Client: Which surface of the target does the binder cover?

Consultant: A patch where a helix lies beside a sheet and a loop, with exposed aromatic side chains and positive charges along one rim. The target is a transmembrane protein from Armatimonadota, or possibly one domain of it. Every structure and binding effect we discuss is computed, and none is measured.

Client: The target sequence is MGFRCVLKGRGGIVKSDSLERRRVNGWMVYSLVTTTLFLAGVLVQNVLTQPGRQEGIAASERVLRLAGQRDFEGIAASSAPAVVEFMQQRDEKWGKVVKYSFEDSLVQIGGSPAQVWWRVWRERKNVRETFYCINDRVVQAFVSWPEAEQK

The starting binder, a 66-residue helical minibinder, is MEEFFIRFNKLTLDLHDLFDEYKETGEGKEEVREAIEEVIELAEESGDEVLVYHAREALEEFLKSQ

The predicted pose of the binder on its target:
């Protein structure tokens, strides 16, 4: 059994020969290394973006909760003025927020606002609403486009 | 206050009205399509790739519902 490593020639040359032999097994090593680095990068990005994602979810949920109470002063205390105006417009048009459900969020490394998507049921309309958050503040809000079916 | 988001919110509100009218009457399909395309054009001007992706998704869903 000990001499059955026939697939591995024992070259006597140490360093430069590894370049010449790369074609057979170097392709496998290169692929494994690049895959490992990609997966590590994905994991690091996920860890670095998690706190901002949770903070944006909390900030936007707070706005939705206050909108359901029609507490626009409370929304103004933690949001940009445009957000208050937007929530007032929707309240007048479609009624107060009755319930909401988290759909998705996106945070990028580099300080872009967190983007948070909610399904929002108002008294007269069911829409998807989007919030842009910086830290614990909602800085923009808008409604997503109409859908073929309302849930 | 960012003027882009004010314009974008206005267009989106108008799109909801056009879509609701189309659903109620069966008329105005071209107006809805044109409004979605206007939203896409505005999103493209912003350079916000996430907005563009979602706007194009909306058009795709509308076309599938025909």
């Amino acid at each position: 059994m000990g001499f059955r490593c026939v697939l591995k020639g024992r070259g006597g040359i140490v360093k430069s020969d590894s370049l010449e032999r790369r074609r057979v097994n170097g392709w496998m090593v290169y692929s494994l290394v690049t895959t490992t680095l990609f997966l590590a990068g994905v994991l690091v990005q996920n860890v670095l973006t998690q706190p901002g994602r949770q903070e944006g979810i909390a900030a936007s949920e707070r706005v939705l909760r206050l909108a359901g109470q029609r507490d626009f002063e409370g929304i103004a205390a933690s949001s940009a003025p445009a957000v208050v105006e937007f929530m007032q417009q929707r309240d007048e048009k479609w009624g107060k927020v009755v319930k909401y459900s988290f759909e998705d969020s996106l945070v990028q490394i580099g300080g872009s606002p967190a983007q948070v998507w909610w399904r929002v049921w108002r008294e007269r309309k069911n829409v998807r609403e989007t919030f842009y958050c910086i830290n614990d503040r909602v800085v923009q809000a808008f409604v997503s486009w109409p859908e073929a079916e309302q849930k | 206050m960012e003027e882009f988001f004010i314009r974008f919110n206005k267009l989106t509100l108008d799109l909801h009205d056009l879509f609701d009218e189309y659903k109620e009457t069966g008329e105005g399909k071209e107006e809805v399509r044109e409004a979605i395309e206007e939203v896409i054009e505005l999103a493209e001007e912003s350079g916000d790739e996430v907005l563009v992706y979602h706007a194009r998704e909306a058009l795709e869903e509308f076309l599938k519902s025909q």

How do they meet?

Consultant: The binder's first helix runs past the target's Phe86, Lys93, Trp94 and Phe142, while its third helix reaches the target's Trp117 and Trp145. All mutations are in the binder. Each mutant is compared with the working design, meaning the best so far.

Client: Asn9Met: good idea or bad idea for binding?

Consultant: Bad idea; predicted binding drops. Asn9, in the first helix, rests against the target's Phe86 and Phe142 and hydrogen-bonds to its Ala141 backbone. The mutant has no reliable placement, perhaps because methionine cannot supply that bond.

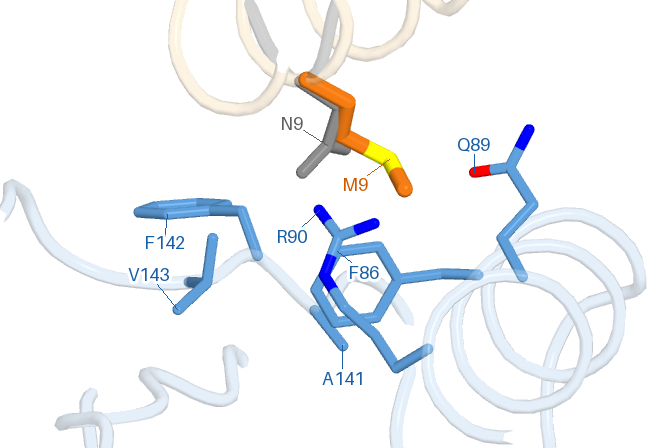
Asn9Met overlaid on the earlier pose, with the old side chain gray, the new one orange, and target residues including Phe86, Ala141 and Phe142 blue. Only one of the repeated predictions is pictured each time, with dashes for its possible hydrogen bonds; only those that persist from model to model count as bonds in the text.

Client: Choose a label for Thr12Met+His16Ile: beneficial, detrimental or neutral.

Consultant: Beneficial, by prediction, and this becomes the working design. Met12 keeps threonine's contact with the target's Val143 and adds Ser144. Ile16 gives up histidine's hydrogen bond to the target's Ser144 backbone and its contacts with Lys125 and Pro146, but stays against Trp94 and Val143. Nonpolar side chains plausibly suit this greasy patch, though neither mutation can take the credit alone.

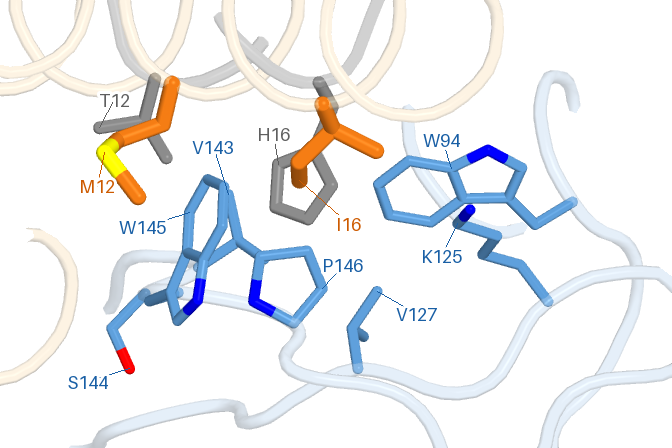
Thr12Met+His16Ile with the target's Trp94, Val143 and Ser144.

Client: With Glu2Met, would binding suffer?

Consultant: Yes, predicted binding suffers badly. Glu2 only grazes the target's Ala82, yet the mutant's position becomes uncertain. So light a contact doesn't explain the loss.

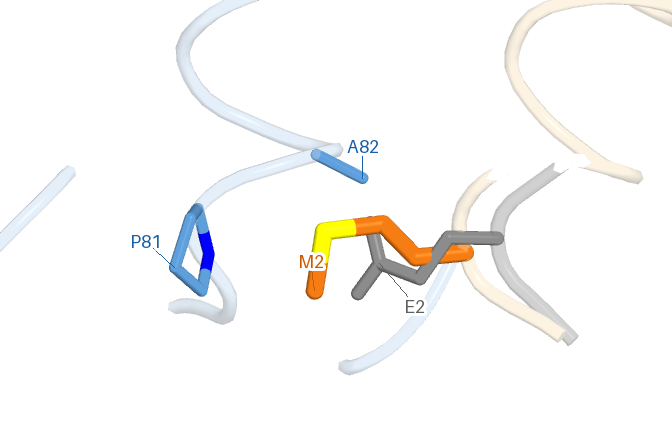
Glu2Met near the target's Pro81 and Ala82.

Client: Is Asn9Phe a good idea or a bad one?

Consultant: Bad; modelled binding falls sharply, with no trustworthy pose. In the working design, Asn9 lies against the target's Phe86 and Phe142 and bonds to its Val143 backbone. Like methionine, phenylalanine is larger and lacks the amide, suggesting that this spot prefers something small and polar.

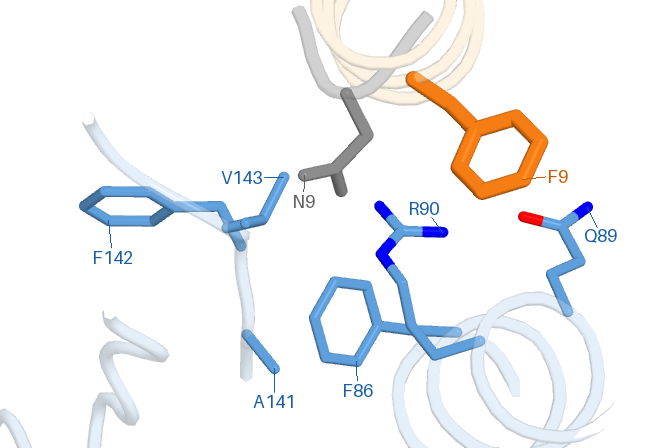
Asn9Phe overlaid on the earlier pose, among the target's Phe86, Phe142 and Val143.

Client: How would you label Tyr53Ile?

Consultant: Strongly detrimental, in the prediction. Tyr53, in the third helix, just brushes the target's Trp117, and the mutant finds no dependable pose. The contacts offer little explanation, though a β-branched residue might weaken the helix.

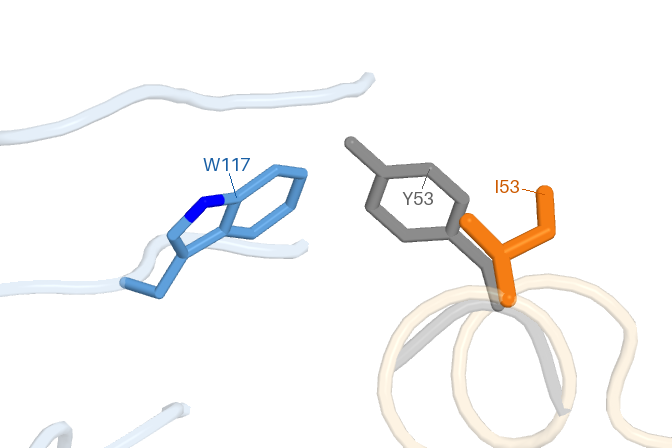
Tyr53Ile overlaid on the earlier pose, beside the target's Trp117.

Client: Would Ile16Met+Asp48Thr hurt binding?

Consultant: Yes, a large loss is expected. Ile16 nestles against the target's Trp94 and Val143, while Asp48, in a binder loop, touches and hydrogen-bonds to the target's Tyr132. The mutant cannot be placed with confidence. Either a floppier side chain at 16 or the missing carboxylate at 48 could be responsible.

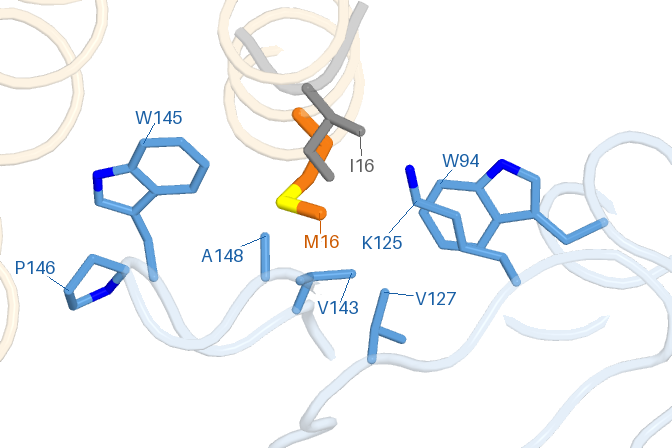
Ile16Met with the target's Trp94, Val143 and Trp145.

Client: Good idea or bad, Glu57Gln?

Consultant: Bad; computed affinity drops steeply. Glu57, in the third helix, forms a salt bridge with the target's Arg128, and the mutant has no settled pose. Glutamine is similar in shape but neutral, so the charge probably matters.

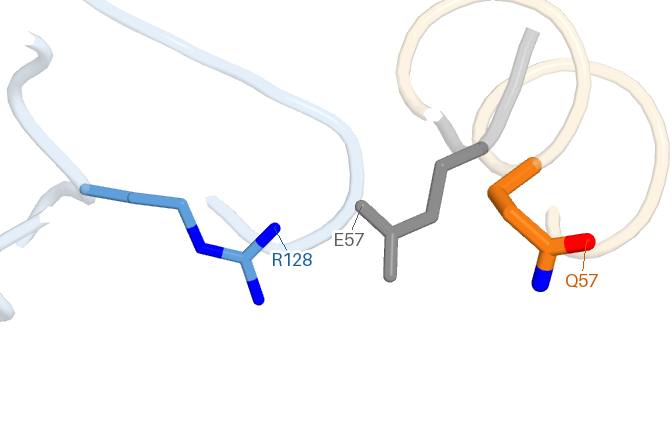
Glu57Gln beside the target's Arg128.

Client: Which label fits Arg7Glu?

Consultant: Beneficial, as modelled, so it joins the working design. Neither side chain contacts the target consistently, but the binder shifts. Its Asp14 gains a salt bridge to the target's Lys93, and its Ile16 reaches Ser144 and Trp145. Meanwhile the binder's Asn9 lets go of Phe142 and the Val143 backbone, and its Met12 leaves Ser144. The effect looks indirect, perhaps because a more negative binder suits the target's basic rim.

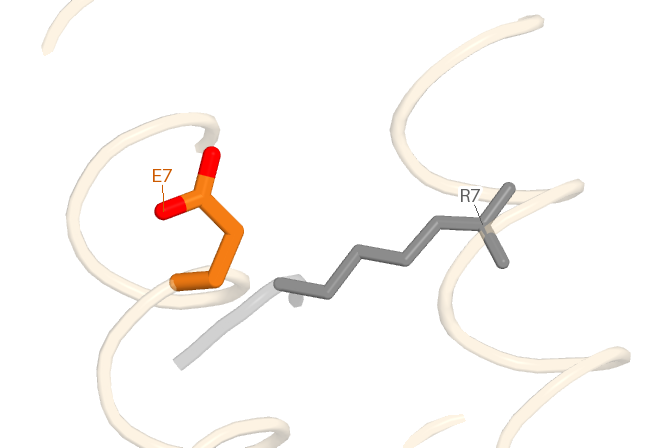
Arg7Glu, with no target residue near enough to draw.

Client: Would binding suffer with Leu13Phe+Ile16Lys?

Consultant: Yes, severely, according to the prediction. Leu13 fits against the target's Gln89, Lys93 and Trp94; Phe13 adds Phe86, Arg90 and Val143 but loses Trp94. Lys16 keeps the target's Trp94 and Trp145, while trading Val143 and Ser144 for Lys125 and Val127. Putting lysine beside lysine may be costly, though the pair doesn't separate the causes.

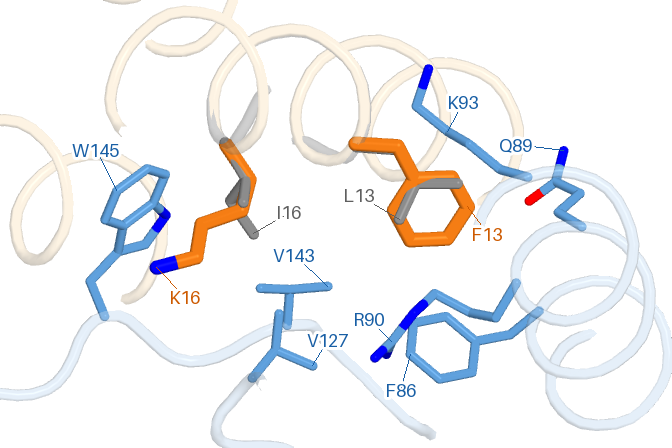
Leu13Phe+Ile16Lys with the target's Phe86, Lys93, Val127 and Trp145.

Client: And is Phe4Asp a good idea or a bad one?

Consultant: Bad; predicted binding plunges, and the pose becomes unreliable. Phe4 has no lasting contact with the target, so the interface gives no reason. Aspartate may disturb the binder's own packing or its first helix.

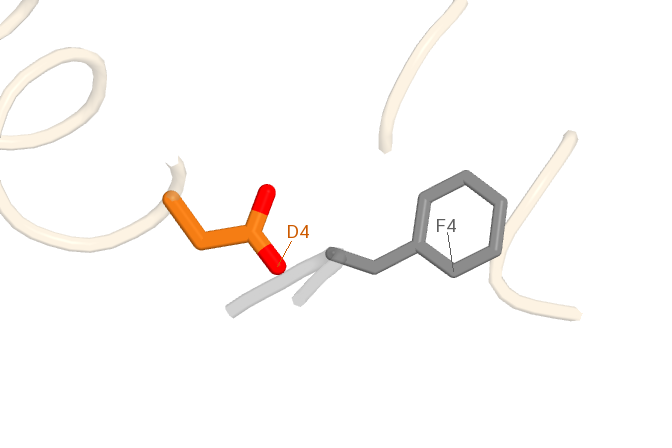
Phe4Asp overlaid on the earlier pose, with no target residue in drawing range.

Client: Pick a label for Leu13Phe+Leu15Ile.

Consultant: Detrimental, with a large computed loss. Ile15 touches the target's Trp145, as leucine does. Phe13 meets the target's Phe86, Gln89 and Arg90 but leaves Lys93 and Trp94, and the binder's Asn9 loses its hydrogen bond to Arg90. The ring may fit poorly, although Ile15 could contribute.

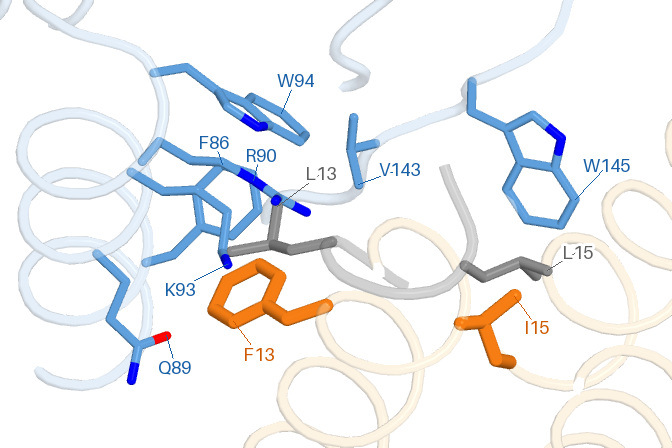
Leu13Phe+Leu15Ile with the target's Phe86, Arg90, Trp94 and Trp145.

Client: Does binding suffer under Ile6Leu+Ile16Lys?

Consultant: Yes, it is expected to suffer greatly, and no convincing pose emerges. Ile6 leans on the target's Glu85 and Phe86, and Ile16 on its Trp94, Val143, Ser144 and Trp145. A charge in that largely nonpolar site is a plausible culprit, but Lys16 is again not alone.

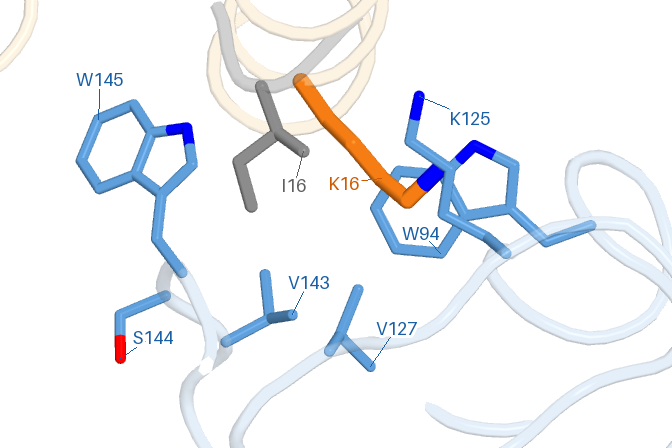
Ile16Lys overlaid on the earlier pose, near the target's Trp94, Lys125 and Val143.

Client: Lys10Gln: good idea or bad?

Consultant: Bad; modelled affinity falls a long way. Lys10 lies along the target's Gln89, which the shorter glutamine hardly reaches. The binder's Asn9 regains the target's Val143 backbone, but its Asp14 loses the Lys93 salt bridge. Lysine may help hold the helix in position, so removing positive charge is no general recipe.

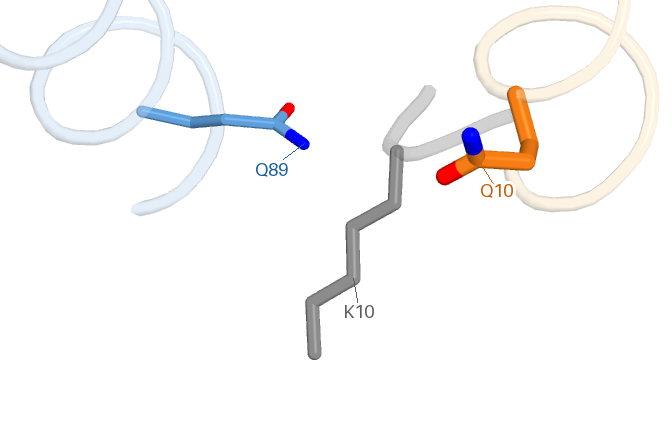
Lys10Gln next to the target's Gln89.

Client: What label goes on Leu13Phe by itself?

Consultant: Heavily detrimental, by prediction. Phe13 keeps the target's Gln89 and Lys93 and adds Arg90, but loses Trp94. Hydrogen bonds from the binder's Asn9 to Arg90 and its Asp17 to Trp94 also go. Phe13 misses Trp94 in every mutant carrying it, suggesting that the rigid ring cannot settle where leucine does.

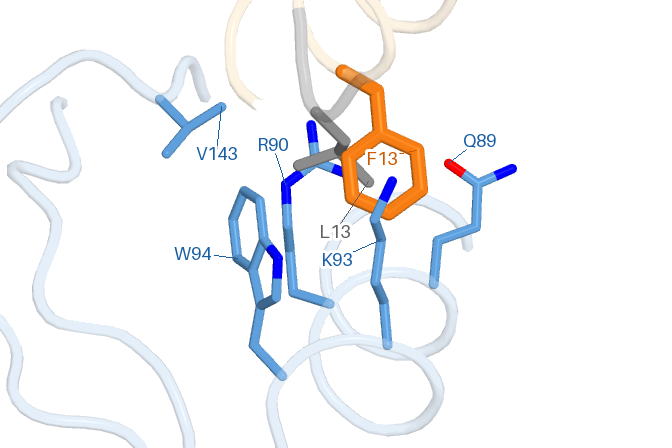
Leu13Phe among the target's Gln89, Arg90, Lys93 and Trp94.

Client: If we make Val50Trp+His54Leu, does binding suffer?

Consultant: Yes, the predicted loss is large, with no credible placement. In the third helix, Val50 covers the target's Tyr132 and Phe142, while His54 touches Thr130 and Phe142 and hydrogen-bonds to Tyr132. Tryptophan may crowd the site, and leucine cannot make histidine's bond; either could matter.

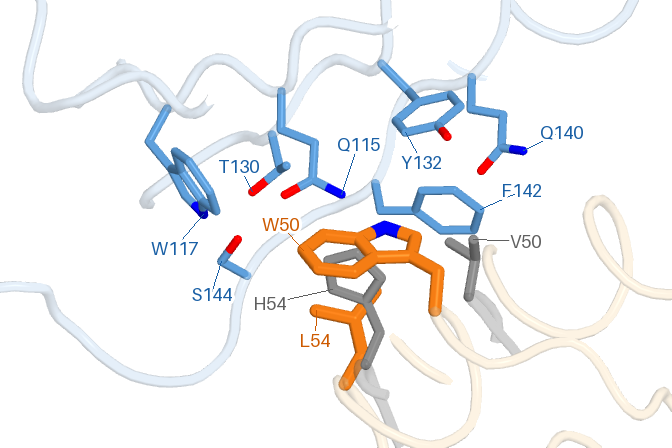
Val50Trp+His54Leu facing the target's Thr130, Tyr132 and Phe142.

Client: Would Leu15Met be a good idea or a bad one?

Consultant: Bad; computed binding drops markedly. Both side chains touch the target's Trp145, so that contact doesn't explain it. Elsewhere, the binder's Ile6 leaves the target's Phe86, its Asn9 leaves Arg90 and its Met12 leaves Val143. Flexible methionine might support the helix less well.

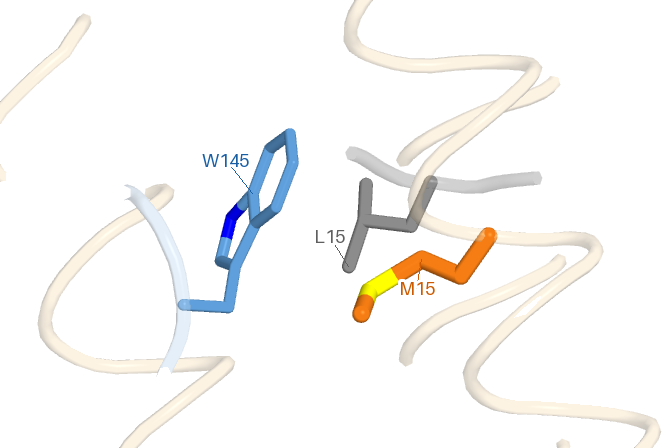
Leu15Met beside the target's Trp145.

Client: Give me a label for His54Gln.

Consultant: Detrimental, in the model. Gln54 keeps the target's Phe142 but loses histidine's contact with Thr130 and its hydrogen bond to Tyr132. Polarity alone seems insufficient; the ring probably provides the shape that positions the bond.

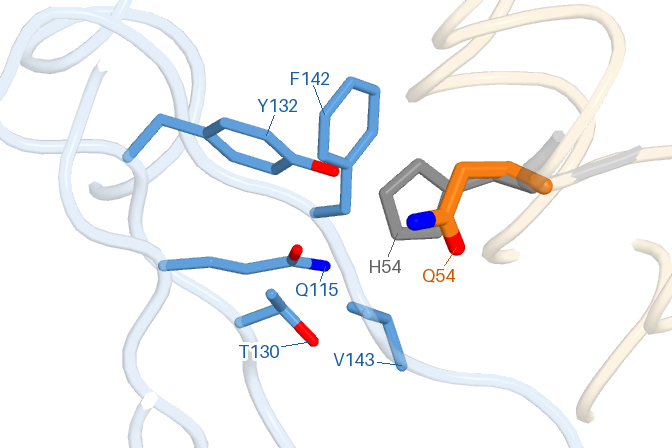
His54Gln with the target's Thr130, Tyr132 and Phe142.

Client: Would Val50Leu make binding suffer?

Consultant: No, predicted binding improves, and the mutation is kept. Leu50 covers the target's Tyr132 and Phe142, just as valine does. The binder's Asn9 swaps a hydrogen bond to the target's Ala141 backbone for one to Gln89, its Met12 leaves Val143, and its Asp17 packs less against Trp94. Leucine may fill the space better, and it generally favors helices more than valine does.

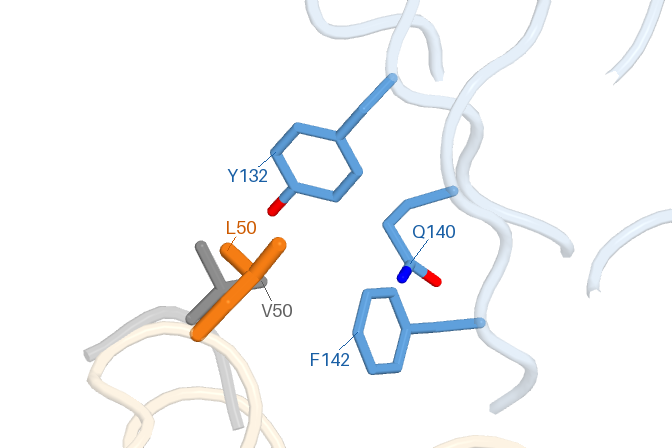
Val50Leu against the target's Tyr132, Gln140 and Phe142.

Client: Which design is best overall?

Consultant: The one carrying Arg7Glu+Thr12Met+His16Ile+Val50Leu. It is predicted to bind far better than the start, with a confidently modelled interface.

Its sequence is MEEFFIEFNKLMLDLIDLFDEYKETGEGKEEVREAIEEVIELAEESGDELLVYHAREALEEFLKSQ

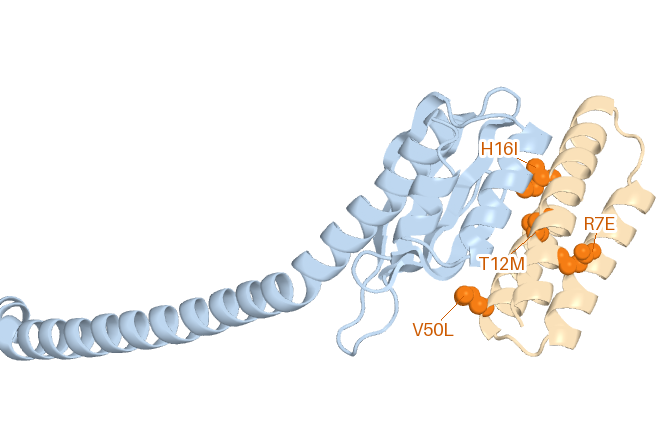
The whole final complex, with the target pale blue, the binder pale orange and side chains that differ from the start as orange spheres.

Client: So what does this target want from a binder?

Consultant: The predictions favor medium-sized nonpolar side chains on its aromatic patches: binder Leu13 and Ile16 at the target's Trp94, Leu15 and Ile16 at Trp145, and Leu50 at Tyr132 and Phe142. The binder's Phe5 and Phe8 also cover Phe142.

Around these, they favor well-placed polar groups. Binder Asn9 bonds to the target's Gln89 and Arg90, His54 bonds to Tyr132, and Lys10 lies along Gln89. Acids answer the basic rim, with the binder's Asp14, Asp17 and Asp20 facing the target's Lys93 and Lys125, and its Glu57 facing Arg128. Away from the interface, glutamate is preferred to arginine at binder position 7.

They argue against larger nonpolar residues at binder position 9, phenylalanine at 13, methionine at 15, and glutamine at 10, 54 or 57. Lysine at 16 and tryptophan at 50 are suspect, though seen only in pairs. Finally, little contact does not make a position free to change, as the predicted losses at the binder's Glu2, Phe4 and Tyr53 show.